# Mutating a minibinder against RecX

The surface this binder covers on RecX, a regulatory protein from Eubacteriales, is made of helices and their adjoining loops, with leucines and tyrosines set among histidines and charged side chains. The binder is a 91-residue, three-helix miniprotein.

Target sequence: MRQRQPGKDAEKSGDIKRARHRALHILERSDRTEKELRAKLEQNYKPEAVEDAVAYVKKYHYLDDMRYTVNYLNSRGRVKSRRQVEQELLYKKGISKEILEEALQEAEPQDEREQIRRWMEKKQIHPETASQDELRKFYLFLMRRGFRSEDILSEIRVAAF

Starting binder: MEDIQEEFVKLLDKFEESPSPESFRELFKIAEKLPEALKEIEEEDVDEEEVEELIALRLMRRILRRAVWRQYWKFKKQEKRRRRRRRRRRR

Folding the sequences together gives this model.
């Protein structure tokens, strides 16, 4: 029987128990999406062990994209616009549109006009005394962060730009 | 360990589908068991299998605490909205 020599390139393991242990360790440290957990496990484990570990942590709700998304919306949605948070979930975190739509029904509503007022205070924007150039720059700043045009215009008391 | 995991899933699903004082108390009983199980493991020399159990118990505790707080805040928001609607009708 020929003994296999270890090489410099780490060979991926098929060890189911170790993959489950690694998955639990990753999740215990922080919440992850399924996409994120798979990516970490795939670095060191063969597809069979990865699929088993993912199925295991999903079975016991240690991994749950719906829960992740609701928590993300509730936490990040306090400081970022709804649109910015949604784009991060879809394109950075690997959350499906279906899960996002369902999670939006579950998540806490956010007061985006209050978020705009907080930005006005931080940037010292006073609609009564600010120049039109200052208000235009502030409007564009918030538009880039995904705030709704009508909400911004209402808060800075401008009909249009 | 497997028994606790299966009971956790069953009670968590029940609580999230039908939040009630009864399902909350059932879930709270699991939350009471987790600290005792963690103490037993920490008082012994822990081998590799026991480390896995410790990690899973810590995960369950975190998930339970978040689920309980989320439902508590839902009840508080519903209660606040009902009080505001009653005030408008009476005035």
């Amino acid at each position: 029987m020929r003994q296999r020599q270890p090489g410099k390139d780490a060979e991926k393991s098929g060890d189911i128990k170790r993959a489950r242990h690694r998955a639990l360790h990753i999740l215990e440290r922080s919440d992850r999406t399924e996409k994120e957990l798979r990516a970490k496990l795939e670095q060191n484990y063969k597809p069979e062990a990865v699929e088993d570990a993912v199925a295991y942590v999903k079975k016991y709700h240690y991994l749950d994209d719906m829960r992740y998304t609701v928590n993300y919306l509730n936490s990040r949605g306090r400081v970022k616009s709804r649109r910015q948070v949604e784009q991060e979930l879809l394109y950075k975190k690997g959350i499906s549109k279906e899960i996002l739509e369902e999670a939006l029904q579950e998540a806490e509503p956010q007061d985006e006009r209050e978020q705009i007022r907080r930005w006005m205070e931080k940037k010292q924007i006073h609609p009564e005394t600010a120049s039109q150039d200052e208000l235009r720059k502030f409007y564009l700043f918030l538009m880039r962060r995904g705030f709704r045009s009508e909400d911004i215009l209402s808060e800075i008391r401008v009909a249009a730009f | 360990m497997e028994d606790i995991q299966e009971e956790f899933v069953k009670l968590l699903d029940k609580f999230e589908e039908s939040p009630s004082p009864e399902s909350f108390r059932e879930l709270f009983k699991i939350a009471e068991k987790l600290p005792e199980a963690l103490k037993e493991i920490e008082e012994e020399d822990v081998d590799e299998e026991e480390v896995e159990e410790l990690i899973a118990l810590r995960l369950m505790r975190r998930i339970l605490r978040r689920a309980v707080w989320r439902q508590y805040w839902k009840f508080k928001k519903q209660e606040k909205r009902r009080r505001r609607r009653r005030r408008r009708r009476r005035r």

Every structure and binding effect described here is predicted by computation, not measured in a laboratory. Each variant is built on the running best and compared with it, and all mutations are in the binder.

## Variant 1

Q: What does R66->K, in helix 3, do?

A: It is predicted to be neutral, and is not kept. Lysine preserves the positive charge and forms the same salt bridge with target D31 that arginine does.

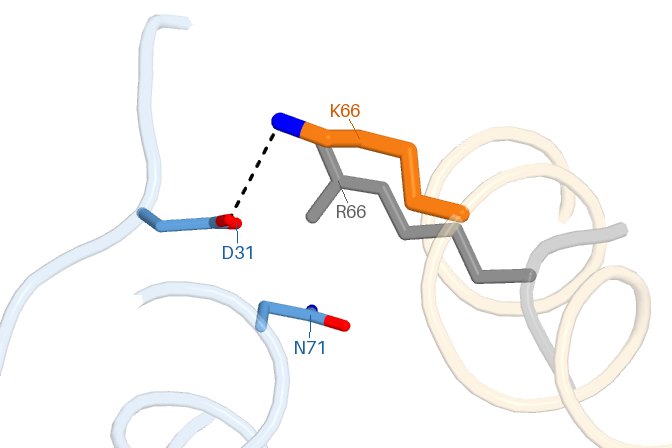
R66->K beside target D31 and N71, with the old side chain gray, the new one orange and target residues blue. The close-ups each come from a single predicted structure, whose polar contacts are dashed; a bond that most other predictions lack is treated as absent in the text.

## Variant 2

Q: How does the charge reversal E52->K in helix 3 fare?

A: The variant is predicted to bind more weakly and is dropped. E52 rests against target L24, whereas with lysine the binder cannot be placed reliably. Lost packing alone hardly explains this, so the positive charge may be unwelcome here.

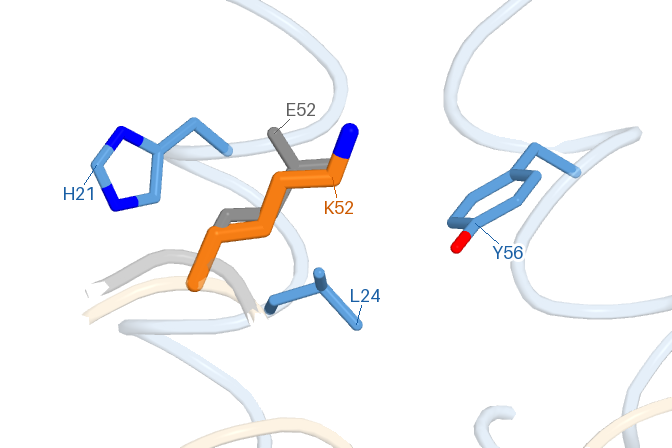
E52->K with target H21, L24 and Y56.

## Variant 3

Q: What follows from Q5->I and F8->M in helix 1, with R62->T in helix 3?

A: The variant underperforms badly in silico and is discarded. Q5 hydrogen-bonds to target Y56 and Y62, while F8 only grazes target Y60. R62 hydrogen-bonds to the backbone of target L27 and E28 and pairs with target D31. Isoleucine cannot form side-chain hydrogen bonds and threonine lacks arginine's reach, so either could be responsible, but the new complex is too uncertain to tell.

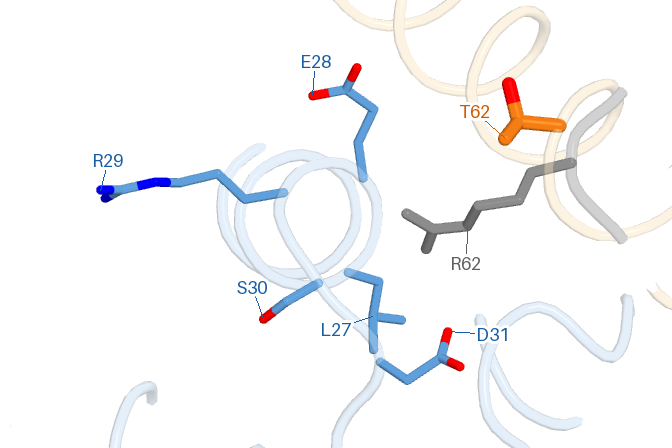
R62->T, overlaid on the earlier pose, with target residues L27 to D31.

## Variant 4

Q: What is the effect of R70->N in helix 3?

A: It scores about level, so the starting design stays. A salt bridge with target E106 gives way to a hydrogen bond with target N71, and binder E49 loses its bridge to target K17. Both bridges appear dispensable, or are offset by the new bond.

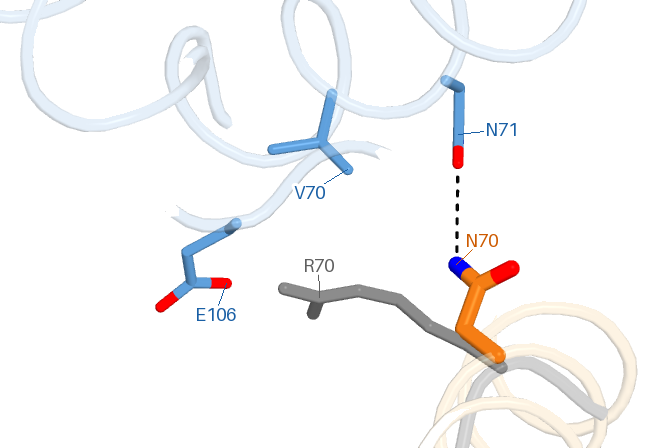
R70->N with target V70, N71 and E106.

## Variant 5

Q: What happens with A56->E in helix 3?

A: This mutation is predicted to be beneficial and gives a new running best. Alanine scarcely reaches target Y62. Glutamate lies against target L24, Y56 and Y62 and hydrogen-bonds to both tyrosines. Filling this space seems to outweigh the contacts lost elsewhere, between binder Q5, E49 and R58 and target Y62, K17 and E28, respectively.

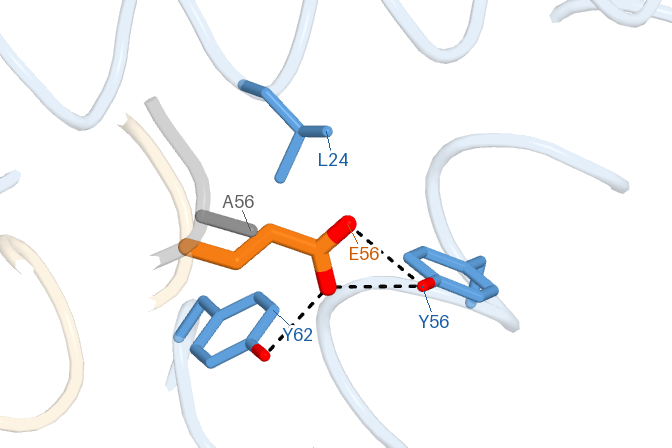
A56->E with target L24, Y56 and Y62.

## Variant 6

Q: How do V9->I in helix 1 and E56->A and L59->A in helix 3 fare together?

A: Predicted binding is much weaker, and the variant is set aside. In the running best, V9 sits against target Y60 and H61, and L59 against target L27 and Y62. The two alanines remove bulk from both positions flanking that tyrosine, which may explain why no dependable complex emerges, though a role for I9 cannot be excluded.

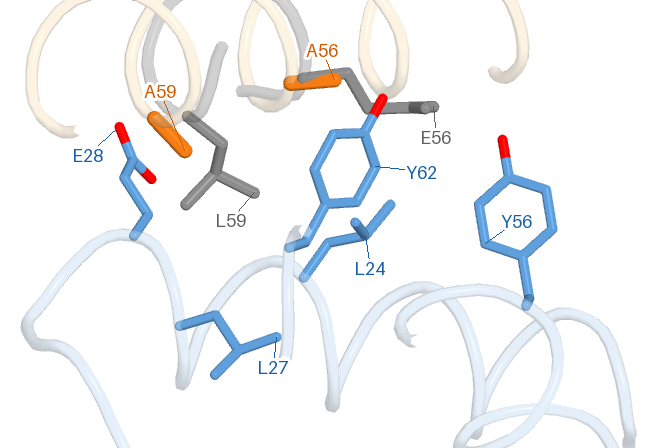
E56->A and L59->A, overlaid on the earlier pose, with target L24, L27, E28, Y56 and Y62.

## Variant 7

Q: What comes of E16->R, I41->L and K77->R, one in each helix?

A: The variant outperforms the running best in silico, and all three mutations are carried forward. E16 has no lasting target contact, but R16 forms a salt bridge with target D64 and a hydrogen bond with target H61, despite the like charge of target R67 nearby. Binder R66 loses its bridge to target D31. Positions 41 and 77 stay off the interface, making R16 the likeliest contributor, although it is not tested alone.

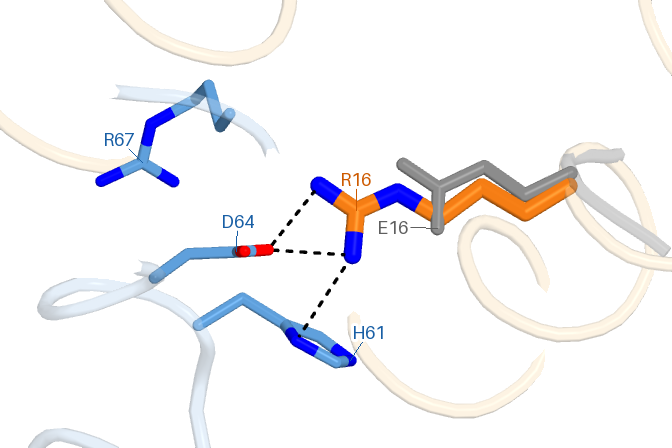
E16->R with target H61, D64 and R67.

## Variant 8

Q: What do E6->K and V9->N in helix 1 do alongside E56->Q?

A: The combination is predicted to be strongly deleterious and is not kept. K6 gives up glutamate's salt bridge with target K59 and hydrogen bond with target Y60. N9 trades packing for hydrogen bonds to target H61 and the K59 backbone. Q56 keeps its contacts with target L24 and Y62 but loses target Y56, while binder E52 and I55 lose target H21 and H25, respectively. The new polar bonds apparently cannot repay these losses.

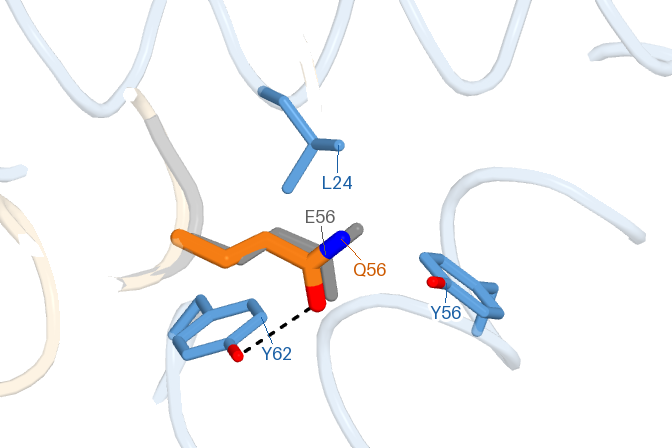
E56->Q with target L24, Y56 and Y62.

## Variant 9

Q: How does E6->Y fare?

A: It is inferior by the score, so E6 stays. Tyrosine replaces neither the bridge to target K59 nor the bond to target Y60, and binder E52 loses a hydrogen bond to target H21. Binder L59 gains packing on target E28 and binder R66 regains target D31, seemingly too little to compensate. An acid probably suits this spot beside a lysine better than an aromatic ring does.

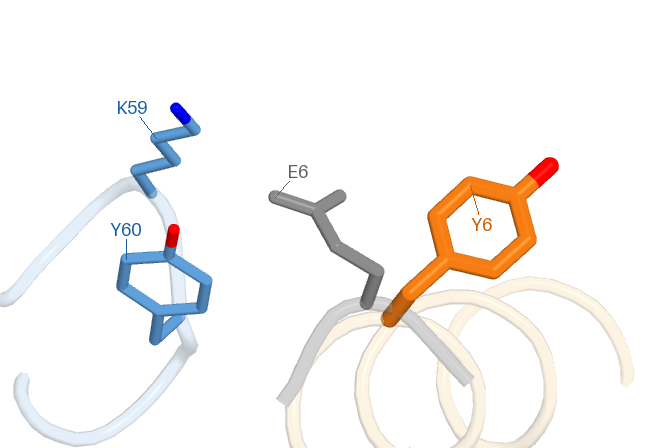
E6->Y with target K59 and Y60.

## Variant 10

Q: What results from V9->W in helix 1, with I55->K and I63->Q in helix 3?

A: The variant is predicted to bind far more weakly and is dropped. I55 lies across target L24, H25 and E28, and I63 against target Y62 and R67. Both become polar, while tryptophan may crowd target Y60 and H61. With no trustworthy placement of the binder, these effects cannot be separated.

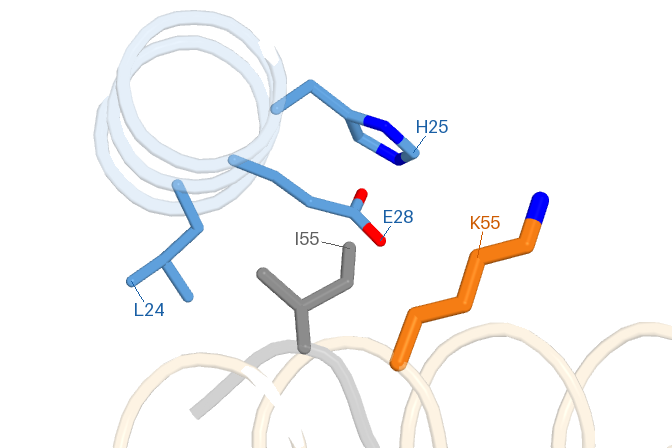
I55->K, overlaid on the earlier pose, with target L24, H25 and E28.

## Variant 11

Q: What about R16->H in helix 1, with L59->M and R62->Y in helix 3?

A: The variant underperforms by a wide margin in silico and is discarded. Histidine is shorter than arginine and mostly uncharged, so it is a poor partner for target D64. Tyrosine is unlikely to reproduce R62's bonds to the target L27 and E28 backbone, and methionine reshapes the contact with target L27 and Y62. These remain inferences, since the modelled complex is unreliable.

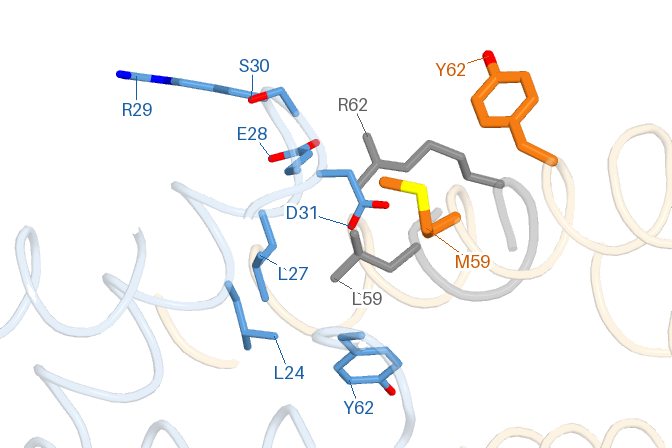
R62->Y and L59->M, overlaid on the earlier pose, with target L24, L27 to D31, and Y62.

## Variant 12

Q: How do K10->R in helix 1, F24->Y and E40->D in helix 2, and I63->K fare?

A: Together they are predicted to be severely deleterious, and none is kept. No convincing binding arrangement is found. Only I63 touches the target steadily beforehand, and lysine there would swap a hydrophobic contact with target Y62 for a positive charge near target R67. It is the main suspect, though the others could disturb the binder's fold.

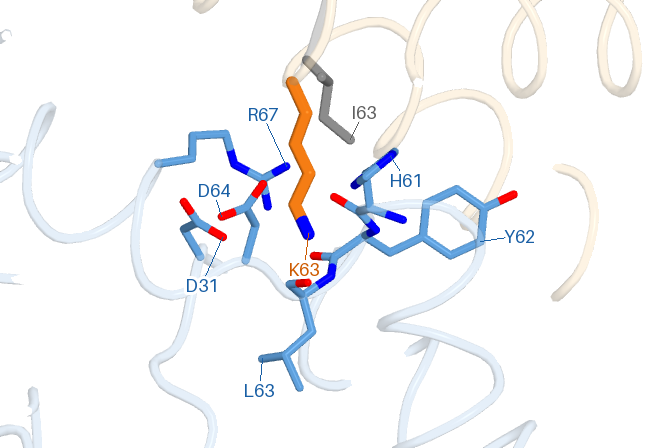
I63->K, overlaid on the earlier pose, with target D31, H61 to D64, and R67.

## Variant 13

Q: What do L11->V in helix 1, L38->I in helix 2, and L59->I and R66->K in helix 3 do?

A: The variant is predicted to bind more tightly and becomes the running best with all four. I59 keeps leucine's contacts with target L27 and Y62 and adds target L24 and E28, while binder M60 gains packing on target Y62. K66 rests on target N71 as R66 did, and positions 11 and 38 remain off the interface.

Isoleucine's branched shape plausibly fits better, but is not tested alone. The gain comes although binder E6 loses its bonds to target K59 and Y60, and binder R16 its bond to target H61, so those bonds appear not to be essential.

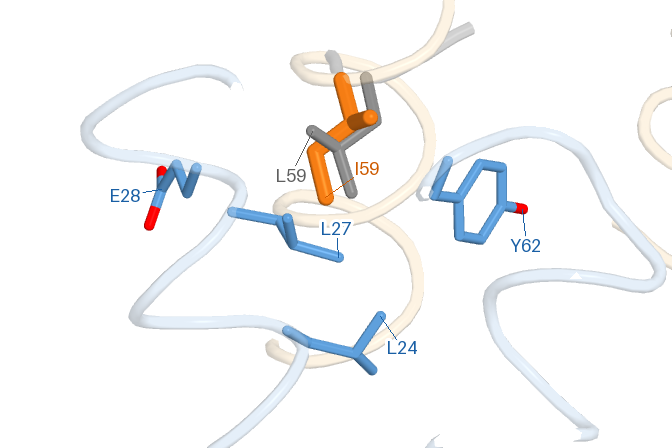
L59->I with target L24, L27, E28 and Y62.

## Variant 14

Q: What is the effect of V51->K, E56->I and R87->L, all in helix 3?

A: The set is predicted to be neutral and is not adopted. Positions 51 and 87 make no steady target contact. I56 loses target Y56 and both hydrogen bonds but still packs against target L24 and Y62, and binder E6 regains its bond to target Y60. Occupying the space at position 56 may matter more than hydrogen bonding.

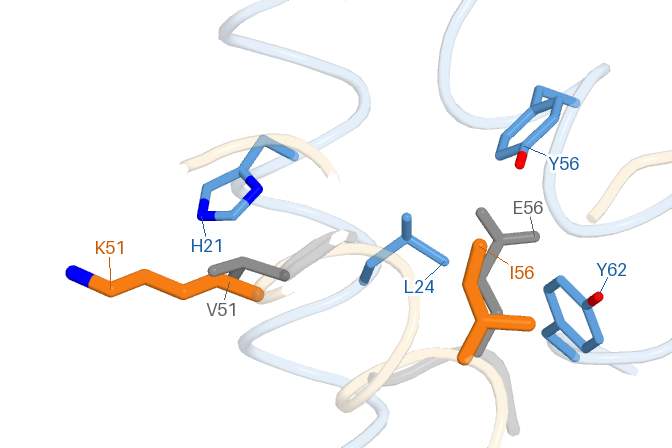
E56->I and V51->K with target H21, L24, Y56 and Y62.

## Variant 15

Q: How do R70->N, W73->R and K76->D, further along helix 3, fare?

A: They make little difference in silico and are left out. R70 now only brushes target V70 and N74, whereas N70 hydrogen-bonds to target N71. R73 gains a salt bridge with target E108 but approaches target R78, so attraction and repulsion may cancel. Position 76 stays clear of the target.

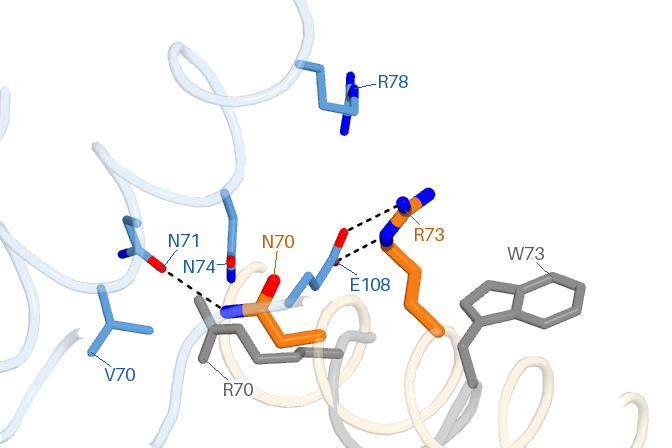
R70->N and W73->R with target V70, N71, N74, R78 and E108.

## Variant 16

Q: What follows from F8->L and R16->D in helix 1, with I55->L and I59->F in helix 3?

A: The variant is far inferior by the score and is dropped. F8 is only marginally at the interface, but D16 would put an acid where arginine pairs with target D64. L55 and the bulkier F59 alter the fit against target L24 and E28. Repulsion and crowding are both plausible, and the binder's position is too doubtful to choose between them.

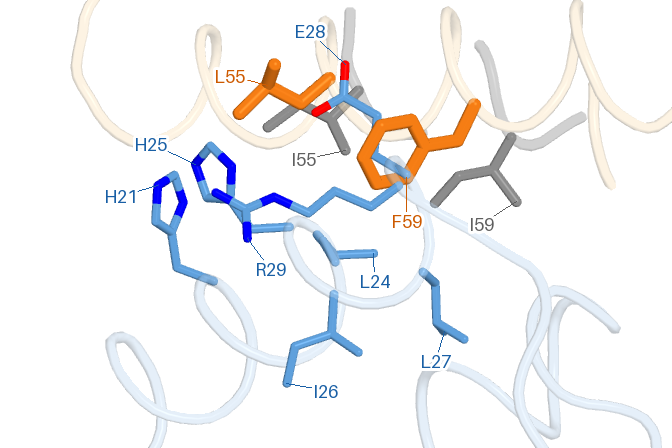
I59->F and I55->L, overlaid on the earlier pose, with target H21 and L24 to R29.

## Variant 17

Q: What comes of S18->K in a loop and L34->V in helix 2, with E56->I?

A: Predicted binding is essentially unchanged, and the running best stands. Positions 18 and 34 have no lasting target contacts, and binder R70 picks up packing on target V70. I56 again covers target L24 and Y62 without hydrogen bonds, supporting the reading from variant 14.

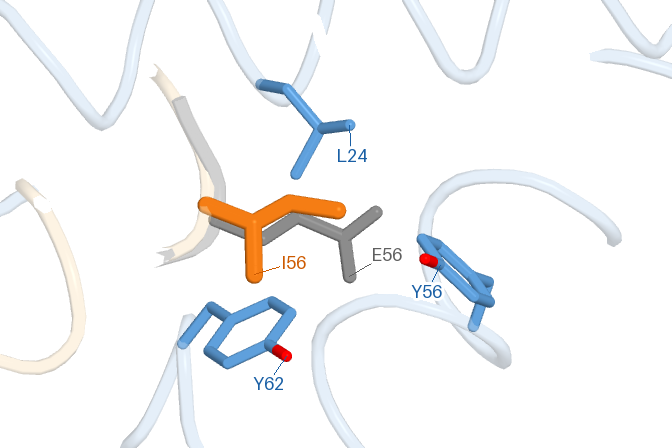
E56->I with target L24, Y56 and Y62.

## What this target wants

Variant 13 is the overall best, with a confidently modelled interface and much tighter predicted binding than the start. It carries L11->V, E16->R, L38->I, I41->L, A56->E, L59->I, R66->K and K77->R.

Final binder: MEDIQEEFVKVLDKFRESPSPESFRELFKIAEKLPEAIKELEEEDVDEEEVEELIELRIMRRILRKAVWRQYWKFKRQEKRRRRRRRRRRR

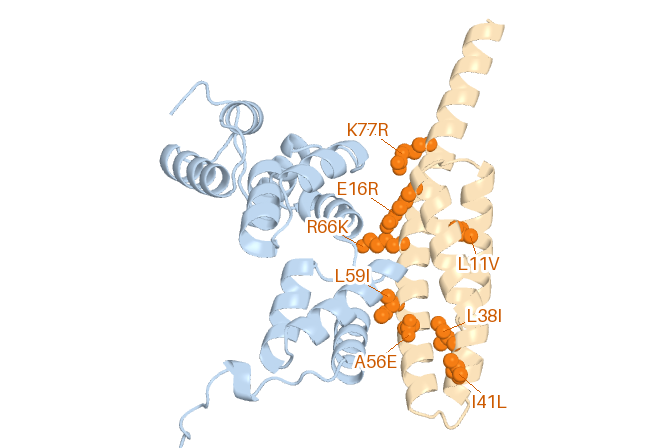
The whole final complex, with the target pale blue, the binder pale orange and side chains that differ from the start as orange spheres.

The predictions favor close packing of helix 3 over target L24, L27, E28 and Y62. That means aliphatic side chains at binder positions 55, 59 and 63, all isoleucine in the best design, supported by M60. Position 56 wants more bulk than alanine, with glutamate and isoleucine performing similarly. In helix 1, V9 and L12 cover the target's Y60 and H61 patch.

Around this core, the favored design has binder Q5 bonding to target Y56 and Y62, R16 pairing with target D64, E52 meeting target H21 and L24, and R62 bonding to the target L27 and E28 backbone. Binder positions 66 and 70 are more forgiving.

The predictions argue against lysine at binder position 52 and tyrosine at 6. With less certainty, since these mutations come only in groups, they also disfavor polar residues at 55 and 63, alanine, methionine or phenylalanine at 59, and replacing V9, R16 or R62.